Substitutions in a nanobody against ribosomal protein bS16

The starting design is a nanobody modeled against bS16, a protein of the bacterial small ribosomal subunit, with its CDR3 loop lying along an exposed target strand. Every structure and binding outcome here is a prediction from modeled complexes, with nothing measured.

Target: MVKIKLRRMGKKKEPSFRLIVIDGRKQPKSSYIESLGYYNPRSEKENLSVDMERLEYWLRNGAQPTESVKNLINKLKSKEVTQ

Starting nanobody: QVQLVESGGGLVQAGGSLRLSCAVSGRSLSSARMGWFRQAPGKEREFVAGINWRGTKTYVADSAKGRFTISRDNAKNSVYLQMDSLKPEDTALYYCAATQNVLIRLEDIGKAETYWGQGTQVTVSS

Numbering is sequential along each chain and follows no antibody scheme. In CDR3, the nanobody's Q100 and V102 pair backbone to backbone with the target's V50 and L48, while L103 lies against the target's E46, L48 and K75. From CDR1, S31 hydrogen-bonds to the target's D51. From CDR2, W53 and R54 meet the target helix carrying M52, E53 and E56. All substitutions are in the nanobody, and each mutant is made from, and compared with, the best design so far.

What does L103→H do in CDR3? It is predicted to impair binding. Leucine rests against the target's L48 and the stems of E46 and K75, whereas the histidine mutant has no reliable placement. A polar ring probably suits this greasy patch less well, and leucine stays.

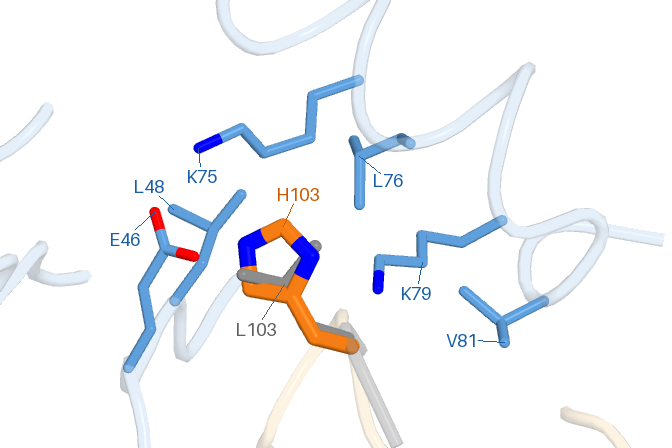
L103→H overlaid on the earlier pose near target L48 and K75, with the old side chain gray, the new one orange and target residues blue. Here and below, any dashes link polar atoms that lie close in one sampled model; the description keeps to bonds found in a majority of the models.

How does L103→Y compare? Predicted affinity is lower than with leucine, and the pose is uncertain. Tyrosine offers plenty of hydrophobic surface, but its long, rigid ring may fit poorly among the target's E46, L48 and K75. The starting design remains the reference.

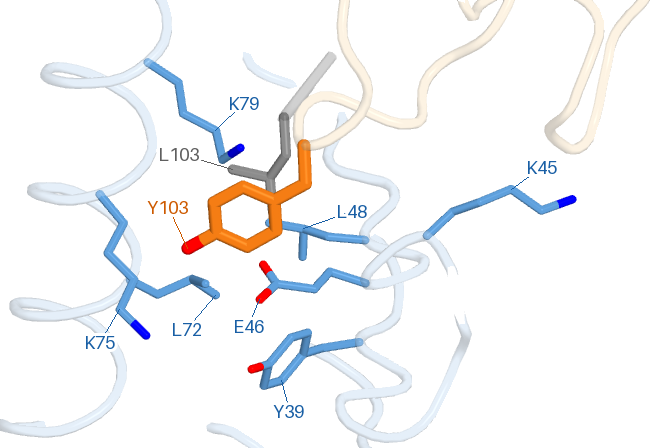
L103→Y beside target E46, L48 and K75.

What about E113→Q, further along CDR3? This substitution is expected to help. Glutamate hydrogen-bonds to the target's Y38 and N47, while glutamine simply leans on N47, so the contacts alone don't explain the gain. Removing a negative charge near the target's acidic E44 and E46 may contribute. The mutant becomes the best design so far.

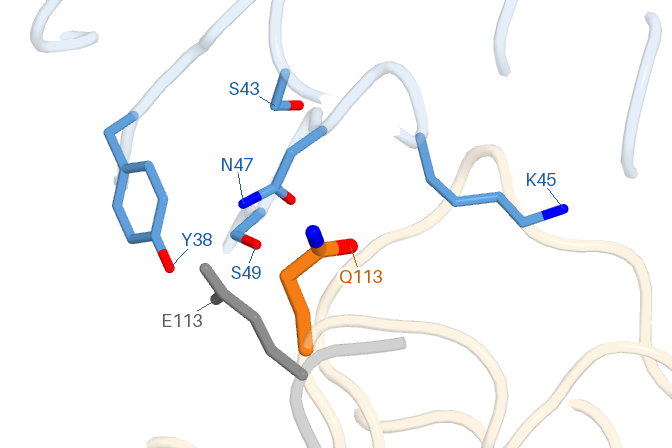
E113→Q near target Y38 and N47.

What happens with Q100→N + V102→A? The pair is predicted to destabilize the complex severely and is dropped. Q100 touches the target's S49, and V102 nestles among its L48, M52 and L76. With both CDR3 side chains shortened, no dependable pose emerges. Alanine could leave that hydrophobic site underfilled, though this mutant cannot separate the two effects.

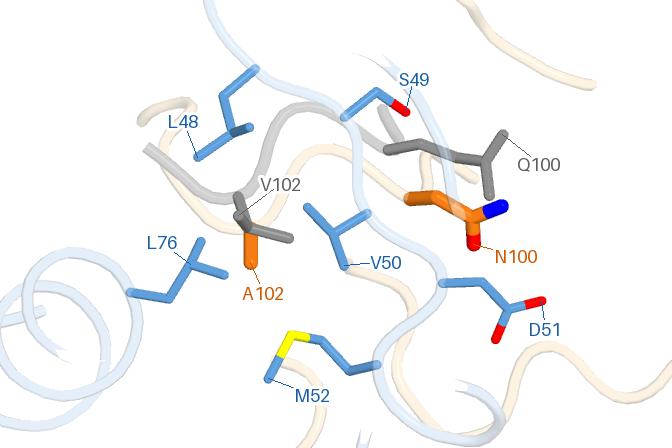
Q100→N + V102→A near target S49, L48, M52 and L76.

How does the CDR3 pair L103→Y + K111→T fare? It gives a much poorer predicted binder. Tyrosine again replaces the leucine against the target's L48, and threonine replaces a lysine that only grazes the target's K45. The mutant cannot be placed with confidence. Tyrosine was already unfavorable alone, so little can be concluded about threonine, and neither is kept.

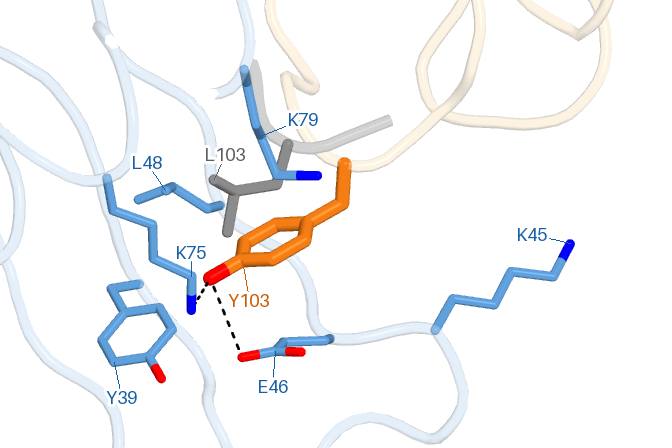
L103→Y, from the mutant that also carries K111→T, near target E46, L48 and K75.

What does W53→K do in CDR2? Predicted affinity falls sharply. Tryptophan covers the target's M52, E53 and E56, and although lysine might seem a match for those glutamates, it yields no convincing pose. The broad ring probably supplies packing that a thin, flexible chain cannot, so W53 stays.

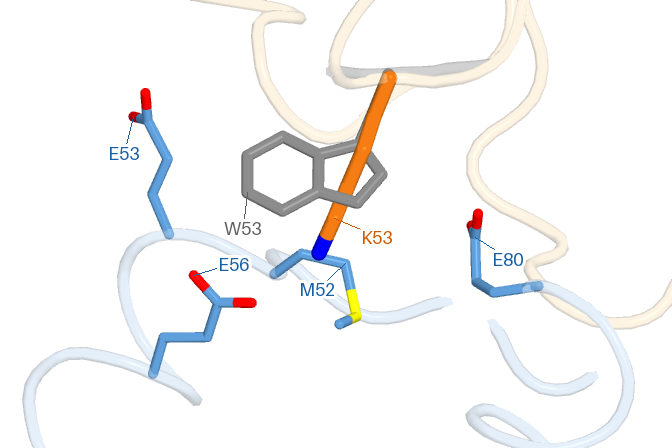
W53→K overlaid on the earlier pose, facing target M52, E53 and E56.

And N101→Y + L103→M, in the middle of CDR3? Together they are expected to hurt badly, and both are discarded. N101 hydrogen-bonds to the target backbone at E46 and L48 and sits against N47. Tyrosine removes its compact amide, while methionine puts a floppier chain beside the target's L48 and K75. Either could account for the unresolved pose.

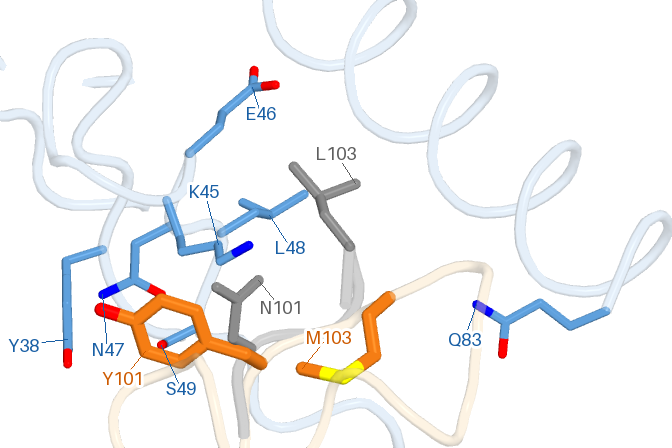
N101→Y + L103→M overlaid on the earlier pose, along target E46, N47 and L48.

Where does K57→S + Q113→E lead? The combination is predicted to impair binding greatly, leaving the pose in doubt. K57, in CDR2, hydrogen-bonds to the target backbone at E80 and Q83, which serine is probably too short to reach. Q113→E also undoes the earlier gain beside the target's N47. Both may contribute, and K57 and Q113 are retained.

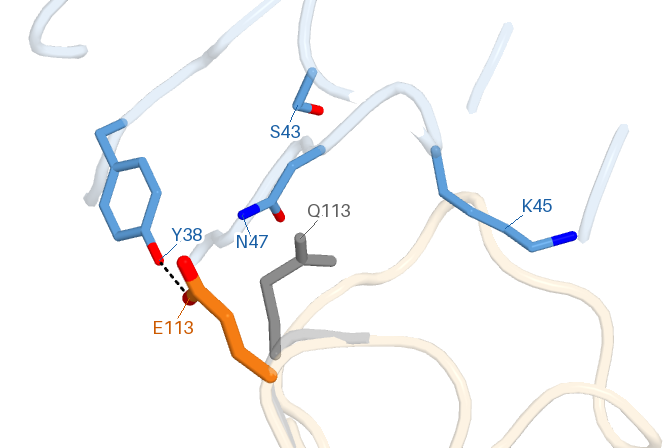
Q113→E, from the mutant that also carries K57→S, near target Y38 and N47.

What comes of L103→I + R105→D in CDR3? The pair is predicted to stabilize the complex. Isoleucine keeps leucine's contacts with the target's E46, L48 and K75 and adds L76. Where arginine rested on the target's Q83, aspartate forms a salt bridge with K79. Elsewhere, the nanobody's R33 gains a hydrogen bond to the backbone of K79, and its N52 and D108 reach the target's E80 and K45, respectively. Closer packing and matched charges are both plausible causes, so neither substitution gets sole credit. This is now the best design so far.

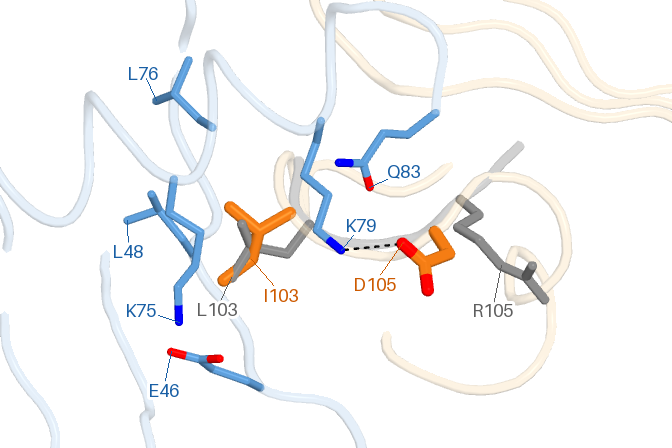
L103→I + R105→D near target L48, K75, L76 and K79.

What is the effect of K57→R + K111→G? Predicted affinity is far lower, and the mutant is set aside. The nanobody's K57 now hydrogen-bonds to the backbone of the target's K79, and K111 lies against the target's K45 despite their like charges. Arginine changes the hydrogen-bonding geometry, while glycine removes packing and may loosen CDR3. Without a trustworthy pose, the cause stays open.

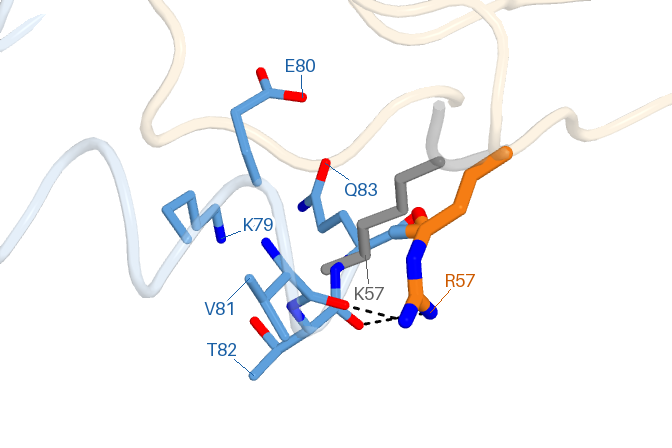
K57→R, from the mutant that also carries K111→G, near target K79, T82 and Q83.

How about S31→W + R54→Q, spanning CDR1 and CDR2? This is a far poorer predicted binder, with no settled pose. S31 hydrogen-bonds to the backbone of the target's M52, where tryptophan may be too bulky. R54 forms a salt bridge with the target's E56, which neutral glutamine cannot reproduce. The effects are not separable, and both original residues stay.

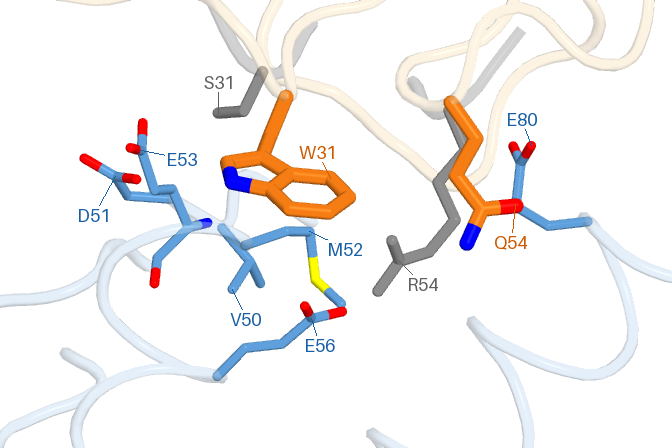
S31→W + R54→Q near target M52 and E56.

What does A112→F do in CDR3? It is expected to hurt considerably. Alanine's methyl group touches the target's K45, and the phenylalanine mutant has no reliable placement. The ring may crowd that lysine or disturb the fold of CDR3 itself, so alanine remains.

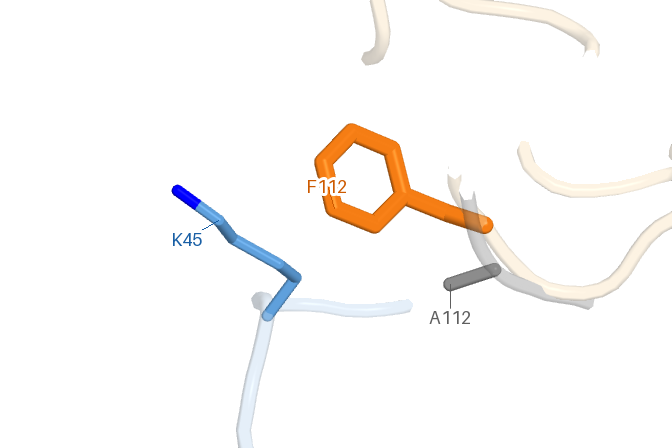
A112→F next to target K45.

What follows from D105→I? The complex is predicted to be strongly destabilized. Isoleucine cannot replace aspartate's salt bridge to the target's K79, and the pose becomes uncertain. This suggests that the charge pair matters in the current design, though it doesn't reveal how much of the earlier joint gain came from it. D105 stays.

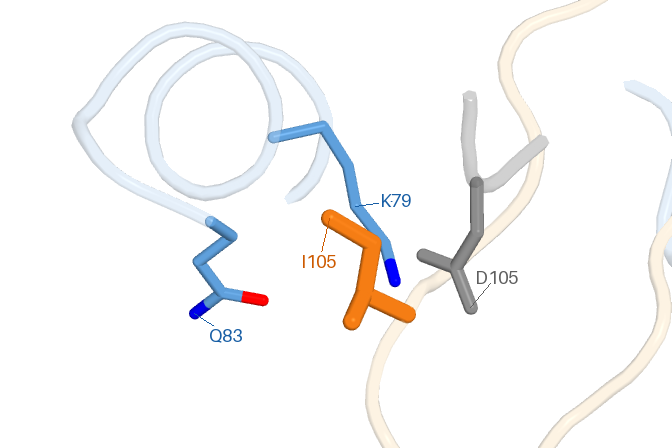
D105→I overlaid on the earlier pose near target K79 and Q83.

How does N101→T fare by itself? It is predicted to impair binding severely, with no clear pose. Threonine is small and polar too, but its shorter, branched side chain probably cannot reproduce asparagine's hydrogen bonds to the target backbone at E46 and L48. The amide's geometry seems important, and N101 is kept.

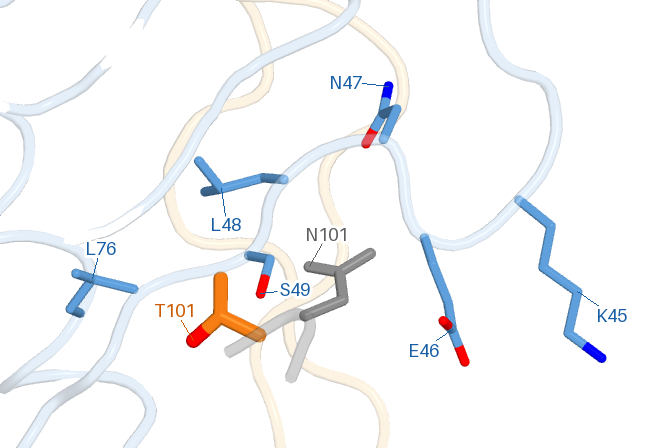
N101→T beside target E46, N47 and L48.

What about N52→D in CDR2? Predicted affinity drops steeply. Asparagine hydrogen-bonds to the target's E80, whereas the aspartate mutant cannot be positioned reliably. The two have nearly the same shape, so the likely problem is a hydrogen-bond donor turning into a negative charge facing another. N52 remains.

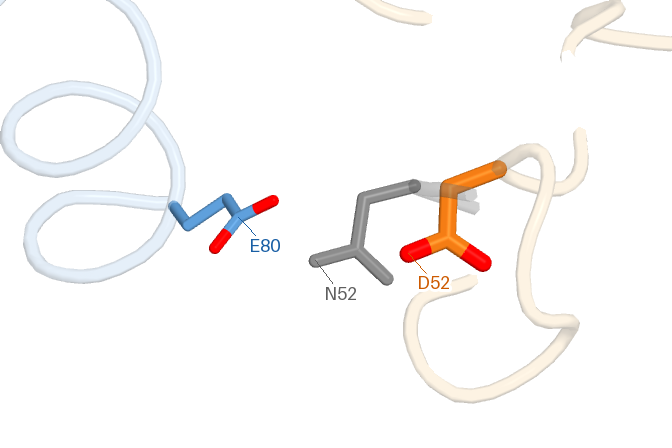
N52→D facing target E80.

And I103→E, back in CDR3? This makes a much poorer predicted binder, again without a dependable pose. Isoleucine fits among the target's E46, L48, K75 and L76. Glutamate might pair with K75, but it would also bring a charge against the leucines and close to E46. Isoleucine stays, consistent with a preference for a compact hydrocarbon here.

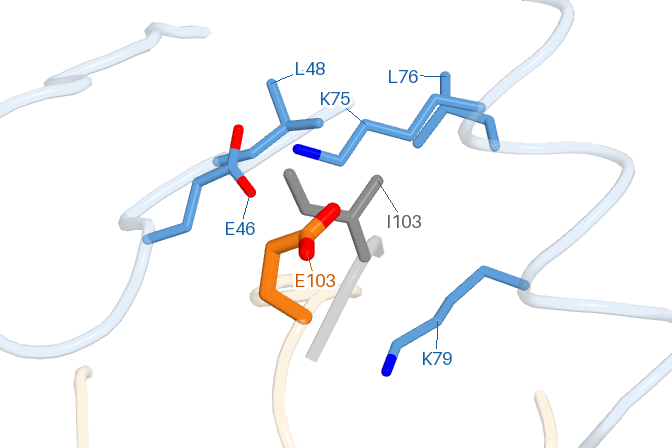
I103→E among target E46, L48, K75 and L76.

What does V102→L do next door? It is predicted to improve binding. Leucine preserves the backbone hydrogen bond to the target's L48, and its side-chain contacts shift from L48, M52 and L76 to V50, M52 and L76. The extra carbon probably fills this hydrophobic site better. The nanobody's R54 also gains a backbone hydrogen bond to the target's E80, W53 loses contact with E56, and K111 no longer holds its charge close to the target's K45. This mutant takes over as the best design so far.

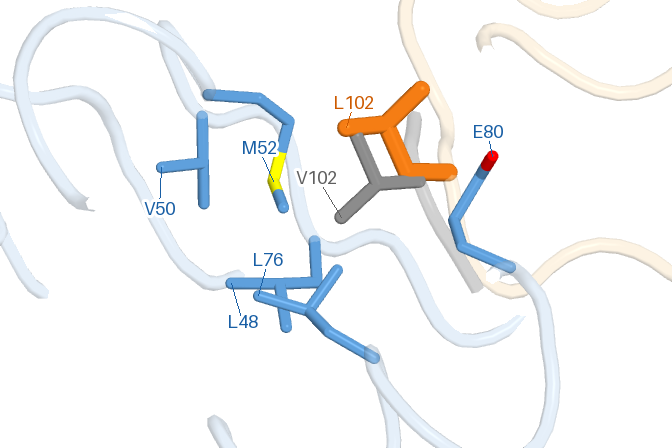
V102→L among target L48, V50, M52 and L76.

What does Q100→N do on its own? Predicted affinity is essentially unchanged. Glutamine now only brushes the target's Y38, L48 and S49, while asparagine sits against S49 and makes a backbone hydrogen bond with it. Meanwhile, the nanobody's Q113 loses a hydrogen bond to the backbone of the target's K45, which may offset that gain. Q100 is retained. The result hints that V102→A was the costlier half of the earlier pair, although the surrounding design has since changed.

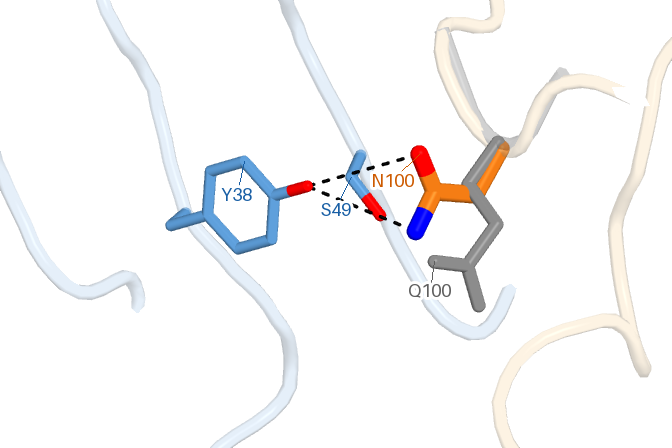
Q100→N near target Y38 and S49.

The best design overall carries V102→L + L103→I + R105→D + E113→Q, all in CDR3. Its predicted affinity is far higher than that of the starting design, though its modeled interface is only moderately certain.

Final nanobody: QVQLVESGGGLVQAGGSLRLSCAVSGRSLSSARMGWFRQAPGKEREFVAGINWRGTKTYVADSAKGRFTISRDNAKNSVYLQMDSLKPEDTALYYCAATQNLIIDLEDIGKAQTYWGQGTQVTVSS

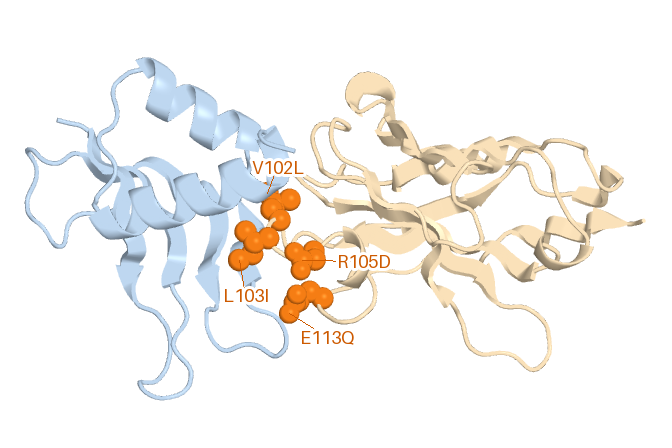
The final complex, with the target pale blue, the nanobody pale orange and the side chains that differ from the start as orange spheres.

For this target, the predictions favor a CDR3 that pairs with the exposed strand and fills the hydrophobic patch beside it. That means asparagine at 101 to hydrogen-bond to the target backbone, leucine at 102 against the target's V50, M52 and L76, and a compact aliphatic residue such as isoleucine at 103 against its L48 and K75. Around this core, they favor aspartate at 105 opposite the target's K79, a small residue at 112 beside K45, and neutral glutamine at 113 by N47.

In CDR2, the models prefer tryptophan at 53 over the target's M52 and a neutral hydrogen-bond donor at 52 facing E80. The nanobody's R33 and R54 form salt bridges with the target's E80 and E56, and S31 hydrogen-bonds to the target backbone, although none of these was changed alone. The predictions argue against rings or a negative charge at 103, threonine at 101, a hydrophobic replacement at 105, bulk at 112, an acid at 52, and trading the ring at 53 for a positive charge.